Student: The target is mitochondrial zinc maintenance protein 1 from Pucciniales, the rust fungi, and the binder is a nanobody.

Target: MTRSGILRHQAVKVYKQLIRLSDHYPDPSYNLAGKTRECFRSTMSRLEGIQDGTLREEELAKSISKAIFIRKEVEALIFLSRYRELKRRYGDTRHSPN

Starting binder: QVQLQESGGGLVQAGGSLRLSCAASGNTSSIDYMGWYRQAPGKEREFVAGIHFGFTRYADSVKGRFTISRDNAKNTVYLQMNSLKPEDTAVYYCAARKGLFDPLYWGQGTQVTVSS

Predicted structure:
């Protein structure tokens, strides 16, 4: 498998992970899934315009790193928002009923 | 399409306090993130404090001295700056973002000068 093929596979994987997470994003009005799909298409189109293959691979790797950072941020926000909601419902209870 | 207006900057002696404000106007629906950044002469703009879905974050250099808060009804973010040091001297910029894939909107900046 070429480096370019490996990077493409990683990109698809991260973007699919983000789409799965979007159902749980704390702001339902933001349409995280739609934004994720748009970002992926836009990024792939821009990279096709880069003729230098080495530069194209570097730019793809950067976009993957950015997507991974966003995924980790979404995961943290989902976890913290669920924790905050549990605390709000059950107050200062030292242990949750569930 | 979001406009940000900072206020509250000025000259203050070391050890003093200032409170910065930043009001968002225009299309302010669903602003999920607001934050403060600063740029000292000859340096890159750096993160100071941010608030995202009610969760706050601070640069290590300001923890315990600065407090960020947000009034969602007014779409206004505040930065309470206590125990100010000369190294806090910078132009302070307000930033806002609707969601994680959207770009940051920036204010014009407000000067904070801390004299020894």
């Amino acid at each position: 498998m070429t480096r370019s093929g490996i990077l493409r596979h990683q990109a698809v994987k991260v973007y699919k992970q983000l789409i799965r997470l979007s159902d749980h994003y704390p702001d339902p009005s933001y349409n995280l899934a739609g934004k994720t799909r748009e970002c992926f298409r836009s990024t792939m189109s821009r990279l096709e315009g880069i003729q230098d293959g080495t530069l194209r691979e570097e730019e793809l790797a950067k976009s993957i790193s950015k997507a991974i950072f966003i995924r980790k941020e979404v995961e943290a926000l989902i976890f913290l928002s669920r924790y905050r909601e549990l605390k709000r419902r059950y107050g200062d209870t030292r242990h949750s009923p569930n | 399409q979001v406009q940000l207006q900072e206020s509250g900057g000025g000259l203050v002696q070391a050890g003093g306090s200032l409170r910065l404000s930043c009001a968002a106007s225009g299309n302010t629906s669903s602003i999920d993130y607001m934050g403060w950044y600063r740029q000292a002469p000859g340096k890159e703009r750096e993160f100071v404090a941010g608030i995202h879905f009610g969760f706050t974050r601070y640069a290590d250099s300001v923890k315990g001295r600065f407090t960020i808060s947000r009034d969602n009804a007014k779409n206004t973010v505040y930065l309470q700056m206590n125990s100010l040091k000369p190294e806090d001297t910078a132009v302070y910029y307000c930033a806002a973002r609707k969601g994680l894939f959207d770009p940051l909107y920036w204010g014009q900046g407000t000067q904070v000068t801390v004299s020894s």

What is the site like?

Tutor: It is mostly helical, with the target's Leu32, Ile70, Leu77 and Leu80 among charged residues such as Glu73 and Arg84, beside a loop carrying Tyr25, Pro26, Asp27 and Tyr30. Structures and binding outcomes here are all computed, not measured. Nanobody numbering is sequential, and the reference is the best design so far.

Student: The first trial is Phe53→His + Gly54→Trp + Phe101→Tyr. The binder's Phe53 touches the target's Tyr25–Asp27 stretch and Leu77, Gly54 grazes Arg84, and Phe101 lies against Leu32, Lys35, Thr36, Cys39 and Ile70. My colleague expects weaker binding. Do you?

Tutor: Yes, it is predicted to be weaker. No reliable pose emerges, so blame cannot be assigned.

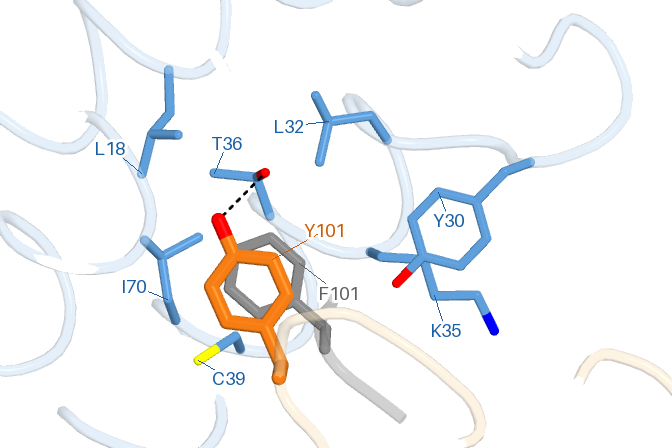
Phe101→Tyr near Leu32, Cys39 and Ile70, with the old side chain gray, the new orange and target residues blue. Only one of the repeated predictions is pictured each time, with dashes for its possible hydrogen bonds; the description keeps to bonds found in a majority of the models.

Student: What is your estimate for Phe53→Leu alone, at that same CDR2 contact?

Tutor: It strengthens predicted binding and becomes the reference. Leucine loses the target's Tyr25 but keeps Pro26, Asp27, Leu77 and a backbone hydrogen bond to Arg84. A smaller hydrophobic side chain may fit more easily.

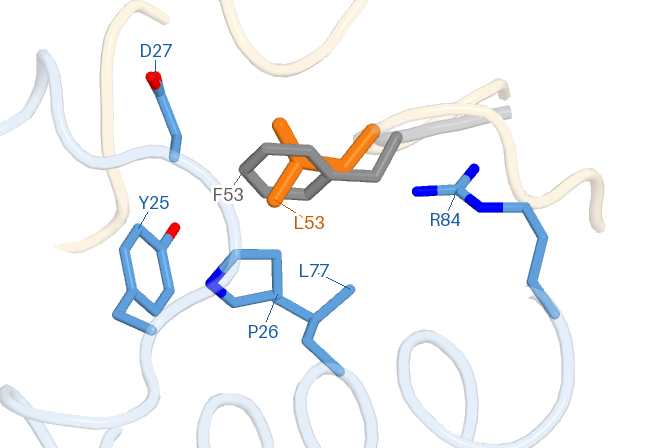
Phe53→Leu beside Tyr25, Pro26, Asp27 and Leu77.

Student: His52→Gln + Phe55→Ile + Leu104→Phe: up, down or flat? His52 touches the target's Leu77, Phe55 touches Leu80, Ser81 and Arg84, and Leu104 has no steady partner.

Tutor: Up, in the prediction, and all three carry forward. Gln52 keeps Leu77, Ile55 adds it, and Phe104 has no steady contact. The binder's Gly54 and Thr56 gain backbone hydrogen bonds to the target's Arg84 and Asn98. CDR2 may sit better, though no single mutation can be credited.

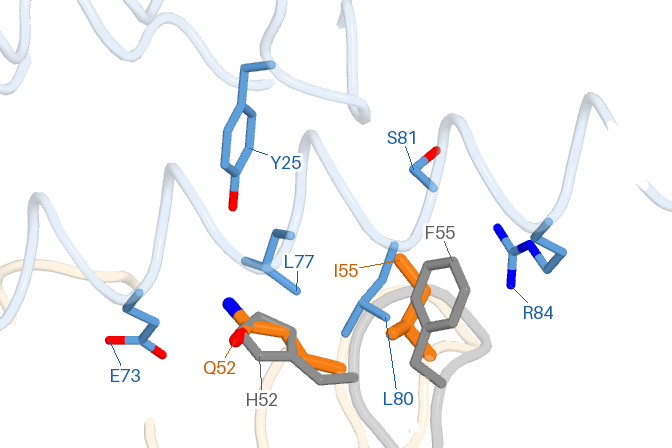
Phe55→Ile and His52→Gln near Leu77, Leu80 and Ser81.

Student: How does Thr28→Ile compare? This CDR1 threonine has no lasting target contact.

Tutor: It probably matches the reference, which stays. Isoleucine finds no partner either.

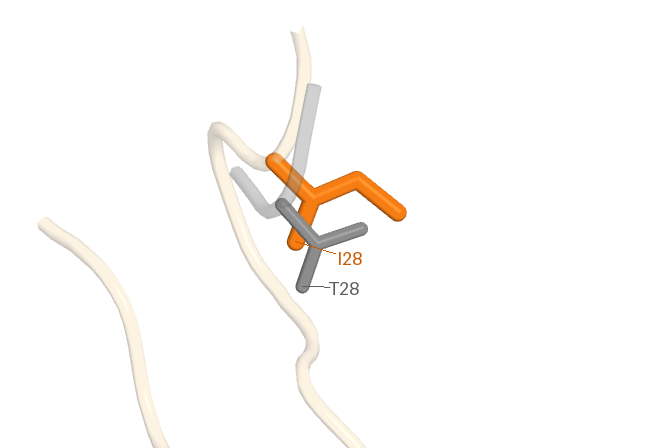
Thr28→Ile, with no target residue close enough to draw.

Student: Take Gly99→Val + Leu100→Phe in CDR3. Gly99 brushes the target's Tyr30, while Leu100 contacts Tyr25, Tyr30, Ile70, Glu73 and Val74. Is my colleague right to expect a loss?

Tutor: Yes, a large predicted loss, with no dependable pose. Added bulk may crowd the loop, but the mutations cannot be separated here.

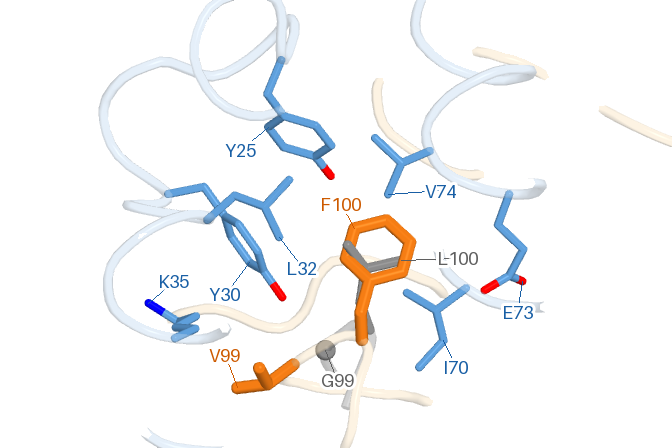
Leu100→Phe and Gly99→Val near Tyr25, Tyr30 and Ile70.

Student: Does Leu53→Glu strengthen, weaken or preserve binding? Leu53 now rests on the target's Tyr25, Pro26 and Asp27.

Tutor: It weakens it greatly, by this estimate. The pose is uncertain, but glutamate plausibly sacrifices hydrophobic packing and repels Asp27.

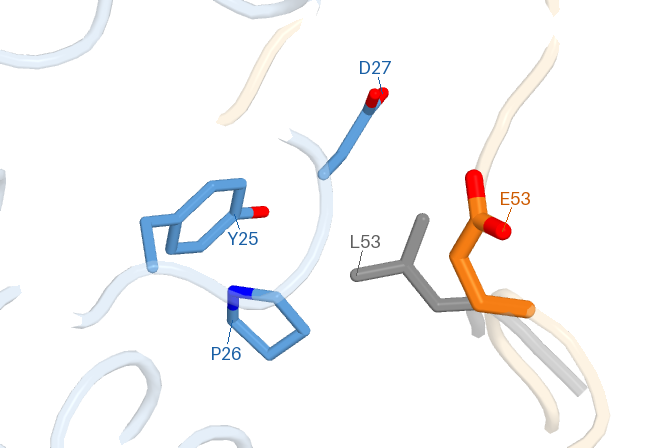
Leu53→Glu, laid onto the earlier pose, beside Tyr25, Pro26 and Asp27.

Student: Which way for Asp32→Asn + Leu53→Asp + Gly99→Tyr? Leu53 sits on that same loop, and Asp32 and Gly99 skim the target's Tyr25 and Tyr30, respectively.

Tutor: Far down, as modelled, with no trustworthy pose. Another acid near Asp27 is suspect, though the other mutations may contribute.

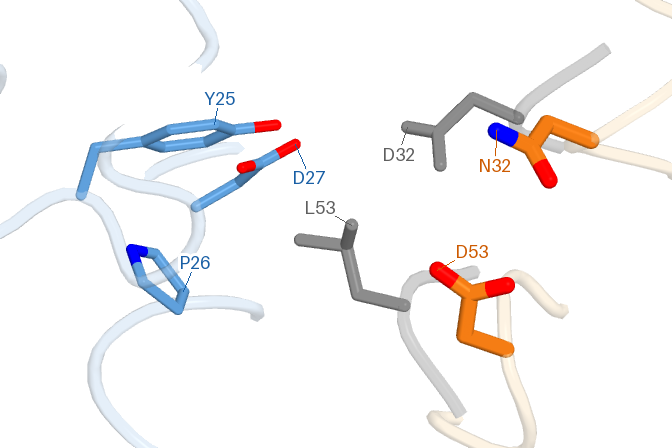
Leu53→Asp and Asp32→Asn near Tyr25, Pro26 and Asp27.

Student: Evaluate Phe101→Leu. The ring contacts the target's Leu32, Lys35, Thr36, Cys39 and Ile70.

Tutor: It probably underperforms the reference. Leucine gains a backbone hydrogen bond to Tyr30 but loses Thr36 and Cys39, suggesting that this pocket needs the ring to fill it.

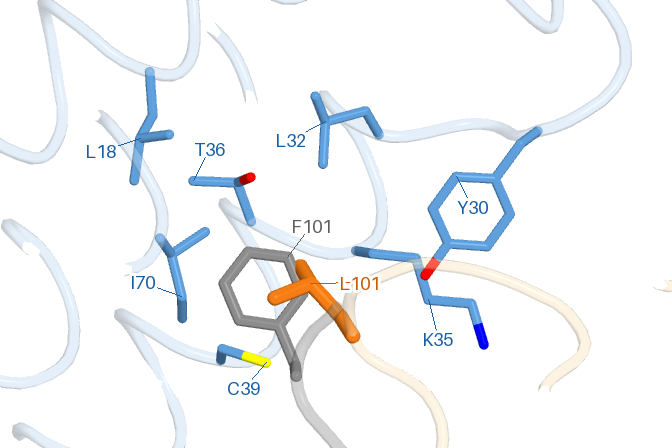
Phe101→Leu among Leu32, Thr36, Cys39 and Ile70.

Student: Next is Leu53→Phe + Thr56→Pro + Leu100→Ile. Leu53 touches the target's Tyr25–Asp27 stretch, Thr56 hydrogen-bonds to Asn98, and Leu100 spans Tyr25, Tyr30 and the Ile70 helix. Weaker, as my colleague thinks?

Tutor: Much weaker, by prediction. Phe53 adds Leu77 but loses the backbone bond to Arg84, Pro56 loses Asn98, and Ile100 loses both tyrosines. Proline lacks threonine's hydroxyl and backbone NH, which may explain part of the drop.

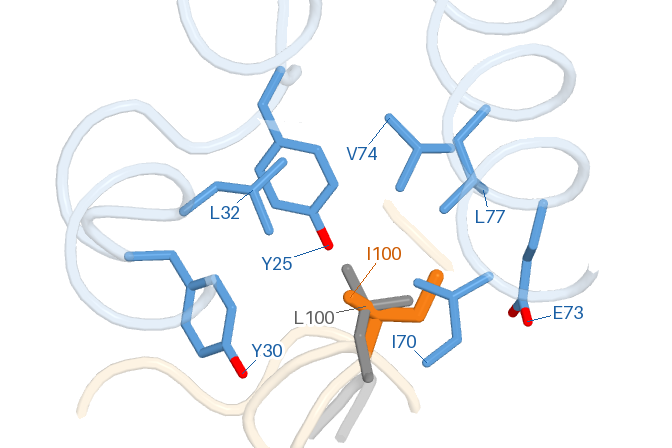
Leu100→Ile near Tyr25, Tyr30, Ile70 and Val74.

Student: And your estimate for Leu100→Ile alone, between those tyrosines and the helix?

Tutor: It weakens predicted binding, though less severely. Isoleucine keeps the target's Tyr30, Ile70, Glu73 and Val74 but misses Tyr25. Branching closer to the backbone probably suits this space less well.

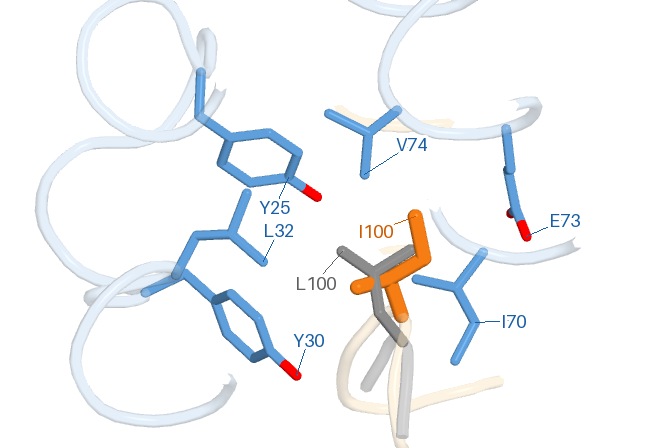
Leu100→Ile alone, beside Tyr25, Tyr30 and Ile70.

Student: Leu53→Lys + Ile55→Pro: up, down or flat? Leu53 meets the target's Tyr25–Asp27 stretch, and Ile55 covers Leu77, Leu80, Ser81 and Arg84.

Tutor: Sharply down, in the model. Lys53 finds no steady partner, not even Asp27, and Pro55 shifts to Ala76, Leu77 and Leu80. The backbone bonds from the binder's Gly54 and Thr56 vanish, suggesting that CDR2 is displaced.

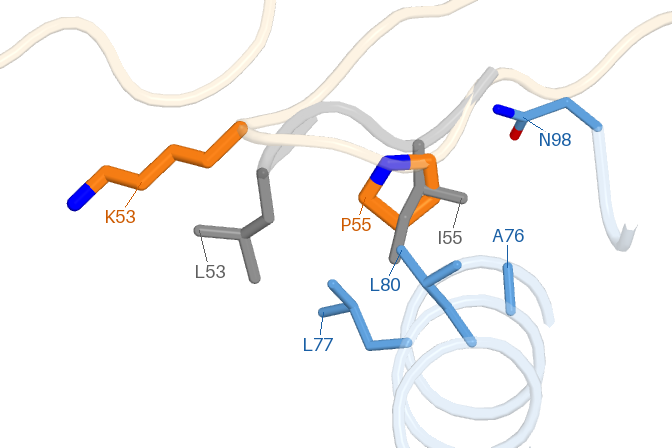
Ile55→Pro and Leu53→Lys near Ala76, Leu77 and Leu80, with the old binder laid onto the new pose.

Student: How does Asp32→Gly + Tyr33→Phe compare? These CDR1 residues only graze the target's Tyr25 and Glu73, respectively.

Tutor: It probably outperforms the reference, and replaces it. Neither new residue makes steady contact, but the binder's Arg57 gains a salt bridge to Glu73 and Phe104 reaches Phe69, while Leu53 and Leu100 shed some contacts. The benefit seems indirect, perhaps a resettling of the loops.

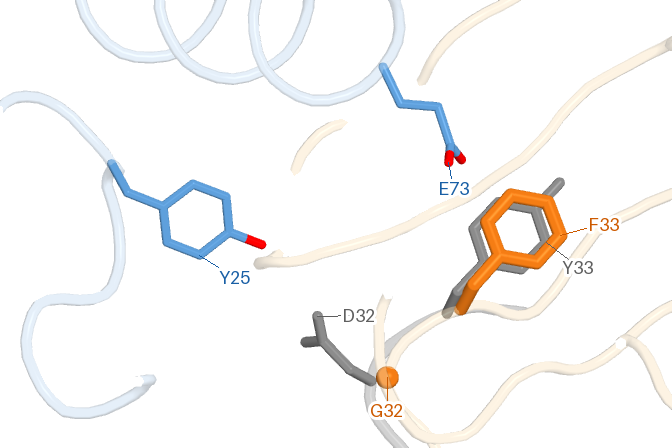
Asp32→Gly and Tyr33→Phe near Tyr25 and Glu73.

Student: Phe104→Leu restores the starting residue where the ring now meets the target's Phe69. My colleague expects poorer binding. Do you agree?

Tutor: Yes, the predicted loss is large. Leucine makes no steady contact, so the aromatic pairing appears important in this design.

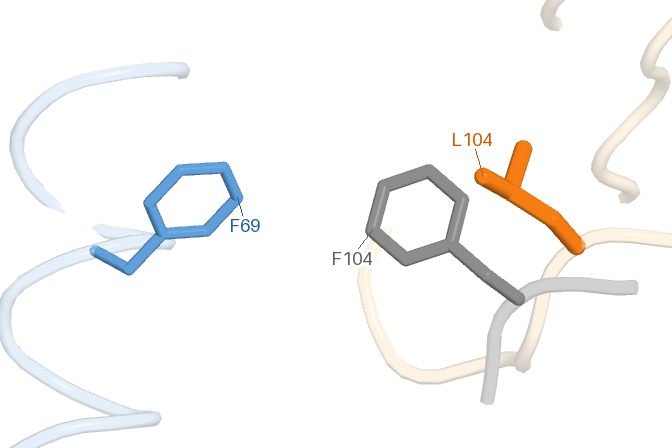
Phe104→Leu beside Phe69.

Student: What do you estimate for Leu100→Phe alone? Leu100 currently touches the target's Tyr25, Tyr30 and Ile70.

Tutor: Weaker predicted binding. The ring adds Glu73, Val74 and Leu77, but the binder's Phe101 loses Leu32 and Phe104 loses Phe69. Extra contact at one position apparently unseats its neighbors.

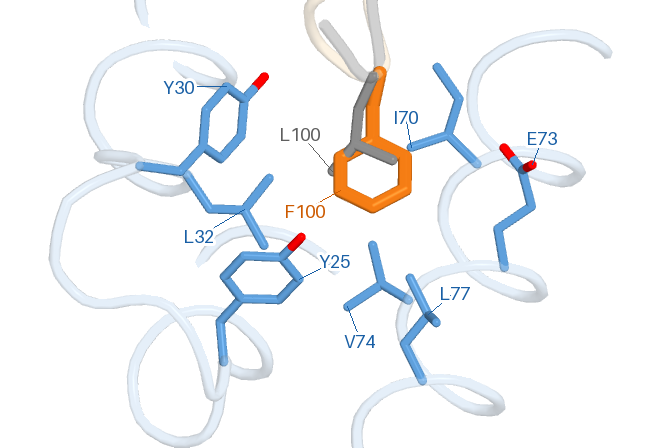
Leu100→Phe among Tyr25, Tyr30, Ile70 and Leu77.

Student: Which way for Leu53→Tyr, replacing the leucine on the target's Tyr25, Pro26 and Asp27?

Tutor: Far down, by prediction. Tyrosine regains the backbone bond to Arg84 but loses Pro26, while the binder's Phe101 loses Leu18 and Lys66, and Phe104 loses Phe69. The bulkier residue may shift the whole binder.

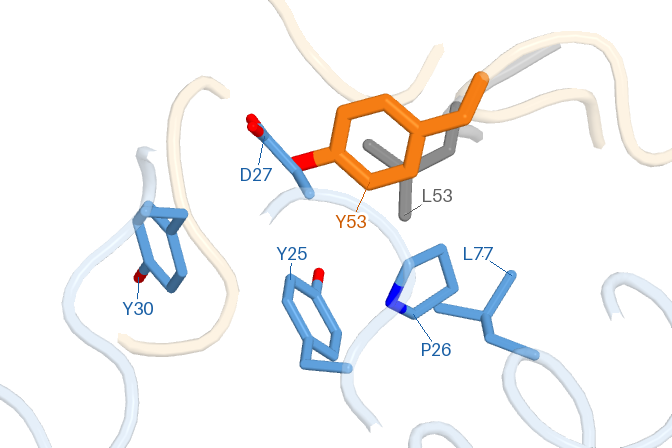
Leu53→Tyr beside Tyr25, Pro26 and Asp27.

Student: Evaluate Phe33→Tyr + Ile55→Val. Phe33 has no steady partner, and Ile55 touches the target's Leu77, Leu80 and Ser81.

Tutor: It probably falls far below the reference. Valine keeps those partners and Tyr33 brushes Glu73, but the binder's Leu100 loses Tyr30 and Phe104 loses Phe69. The local contacts do not show which mutation is responsible.

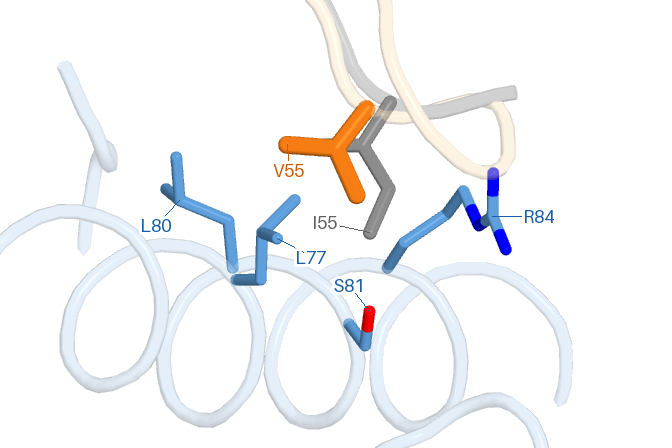
Ile55→Val against Leu77, Leu80 and Ser81.

Student: Arg57→Glu replaces a residue that forms a salt bridge with the target's Glu73 and leans on Leu80. Is it weaker, as my colleague suspects?

Tutor: Yes, predicted binding drops steeply. Glutamate loses both contacts and merely grazes Ala76. Reversing the charge likely turns attraction to Glu73 into repulsion.

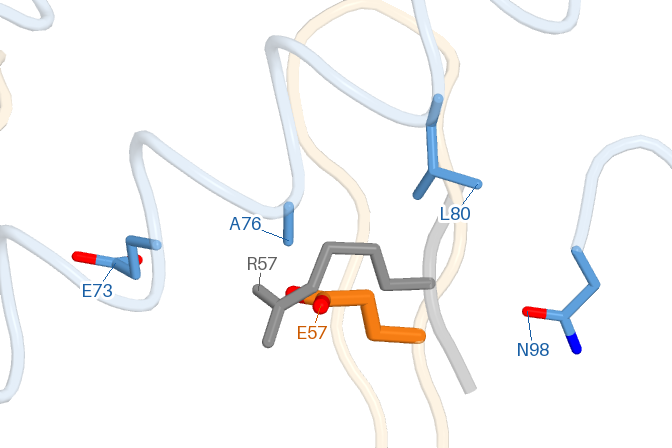
Arg57→Glu near Glu73, Ala76 and Leu80.

Student: What is your estimate for Lys98→Pro + Phe104→Pro? The binder's Lys98 has no steady partner, while Phe104 touches the target's Phe69.

Tutor: Much weaker computed binding. Neither proline holds a contact. Losing Phe69 fits the Phe104→Leu result, and prolines may also distort CDR3.

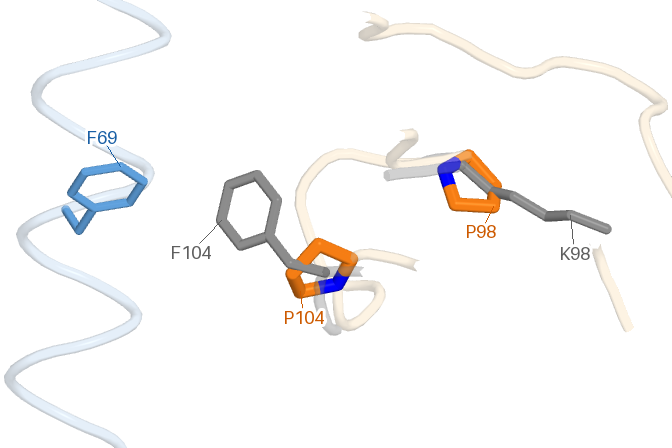
Phe104→Pro and Lys98→Pro, with Phe69 drawn.

Student: Which design is best overall?

Tutor: The one carrying Asp32→Gly + Tyr33→Phe + His52→Gln + Phe53→Leu + Phe55→Ile + Leu104→Phe. It is predicted to bind far better than the start, with moderate confidence in its interface.

Final binder: QVQLQESGGGLVQAGGSLRLSCAASGNTSSIGFMGWYRQAPGKEREFVAGIQLGITRYADSVKGRFTISRDNAKNTVYLQMNSLKPEDTAVYYCAARKGLFDPFYWGQGTQVTVSS

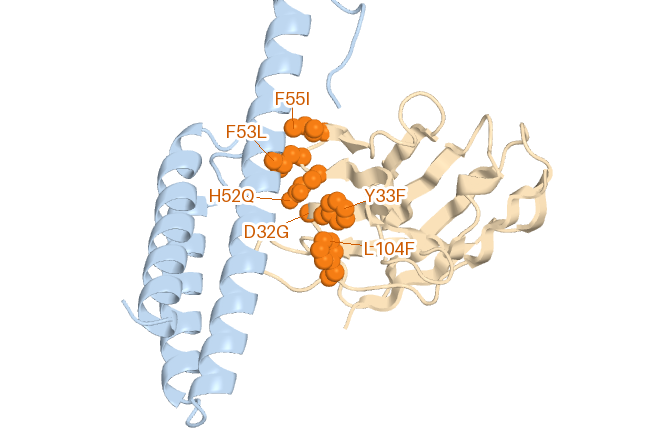
The final complex, with the target pale blue, the binder pale orange and side chains differing from the start as orange spheres.

Student: So what does this target want from a binder?

Tutor: The predictions favor hydrophobic side chains of the right shape. In CDR3, that means Phe101 filling the pocket around the target's Leu32, Cys39 and Ile70, Phe104 against Phe69, and Leu100 against Tyr25 and Tyr30. In CDR2, they favor Leu53 on the Tyr25–Asp27 stretch and a positive Arg57 facing Glu73. Ile55 on Leu77 and Leu80, Thr56 bonding to Asn98, and the Gly32 and Phe33 pair also belong to the best design, though none is tested alone.

They disfavor acids at binder positions 53 and 57, aromatic rings at 53 and 100, isoleucine at 100, and leucine in place of the rings at 101 and 104. Every variant adding proline to the binding loops also fares badly, although always alongside another mutation.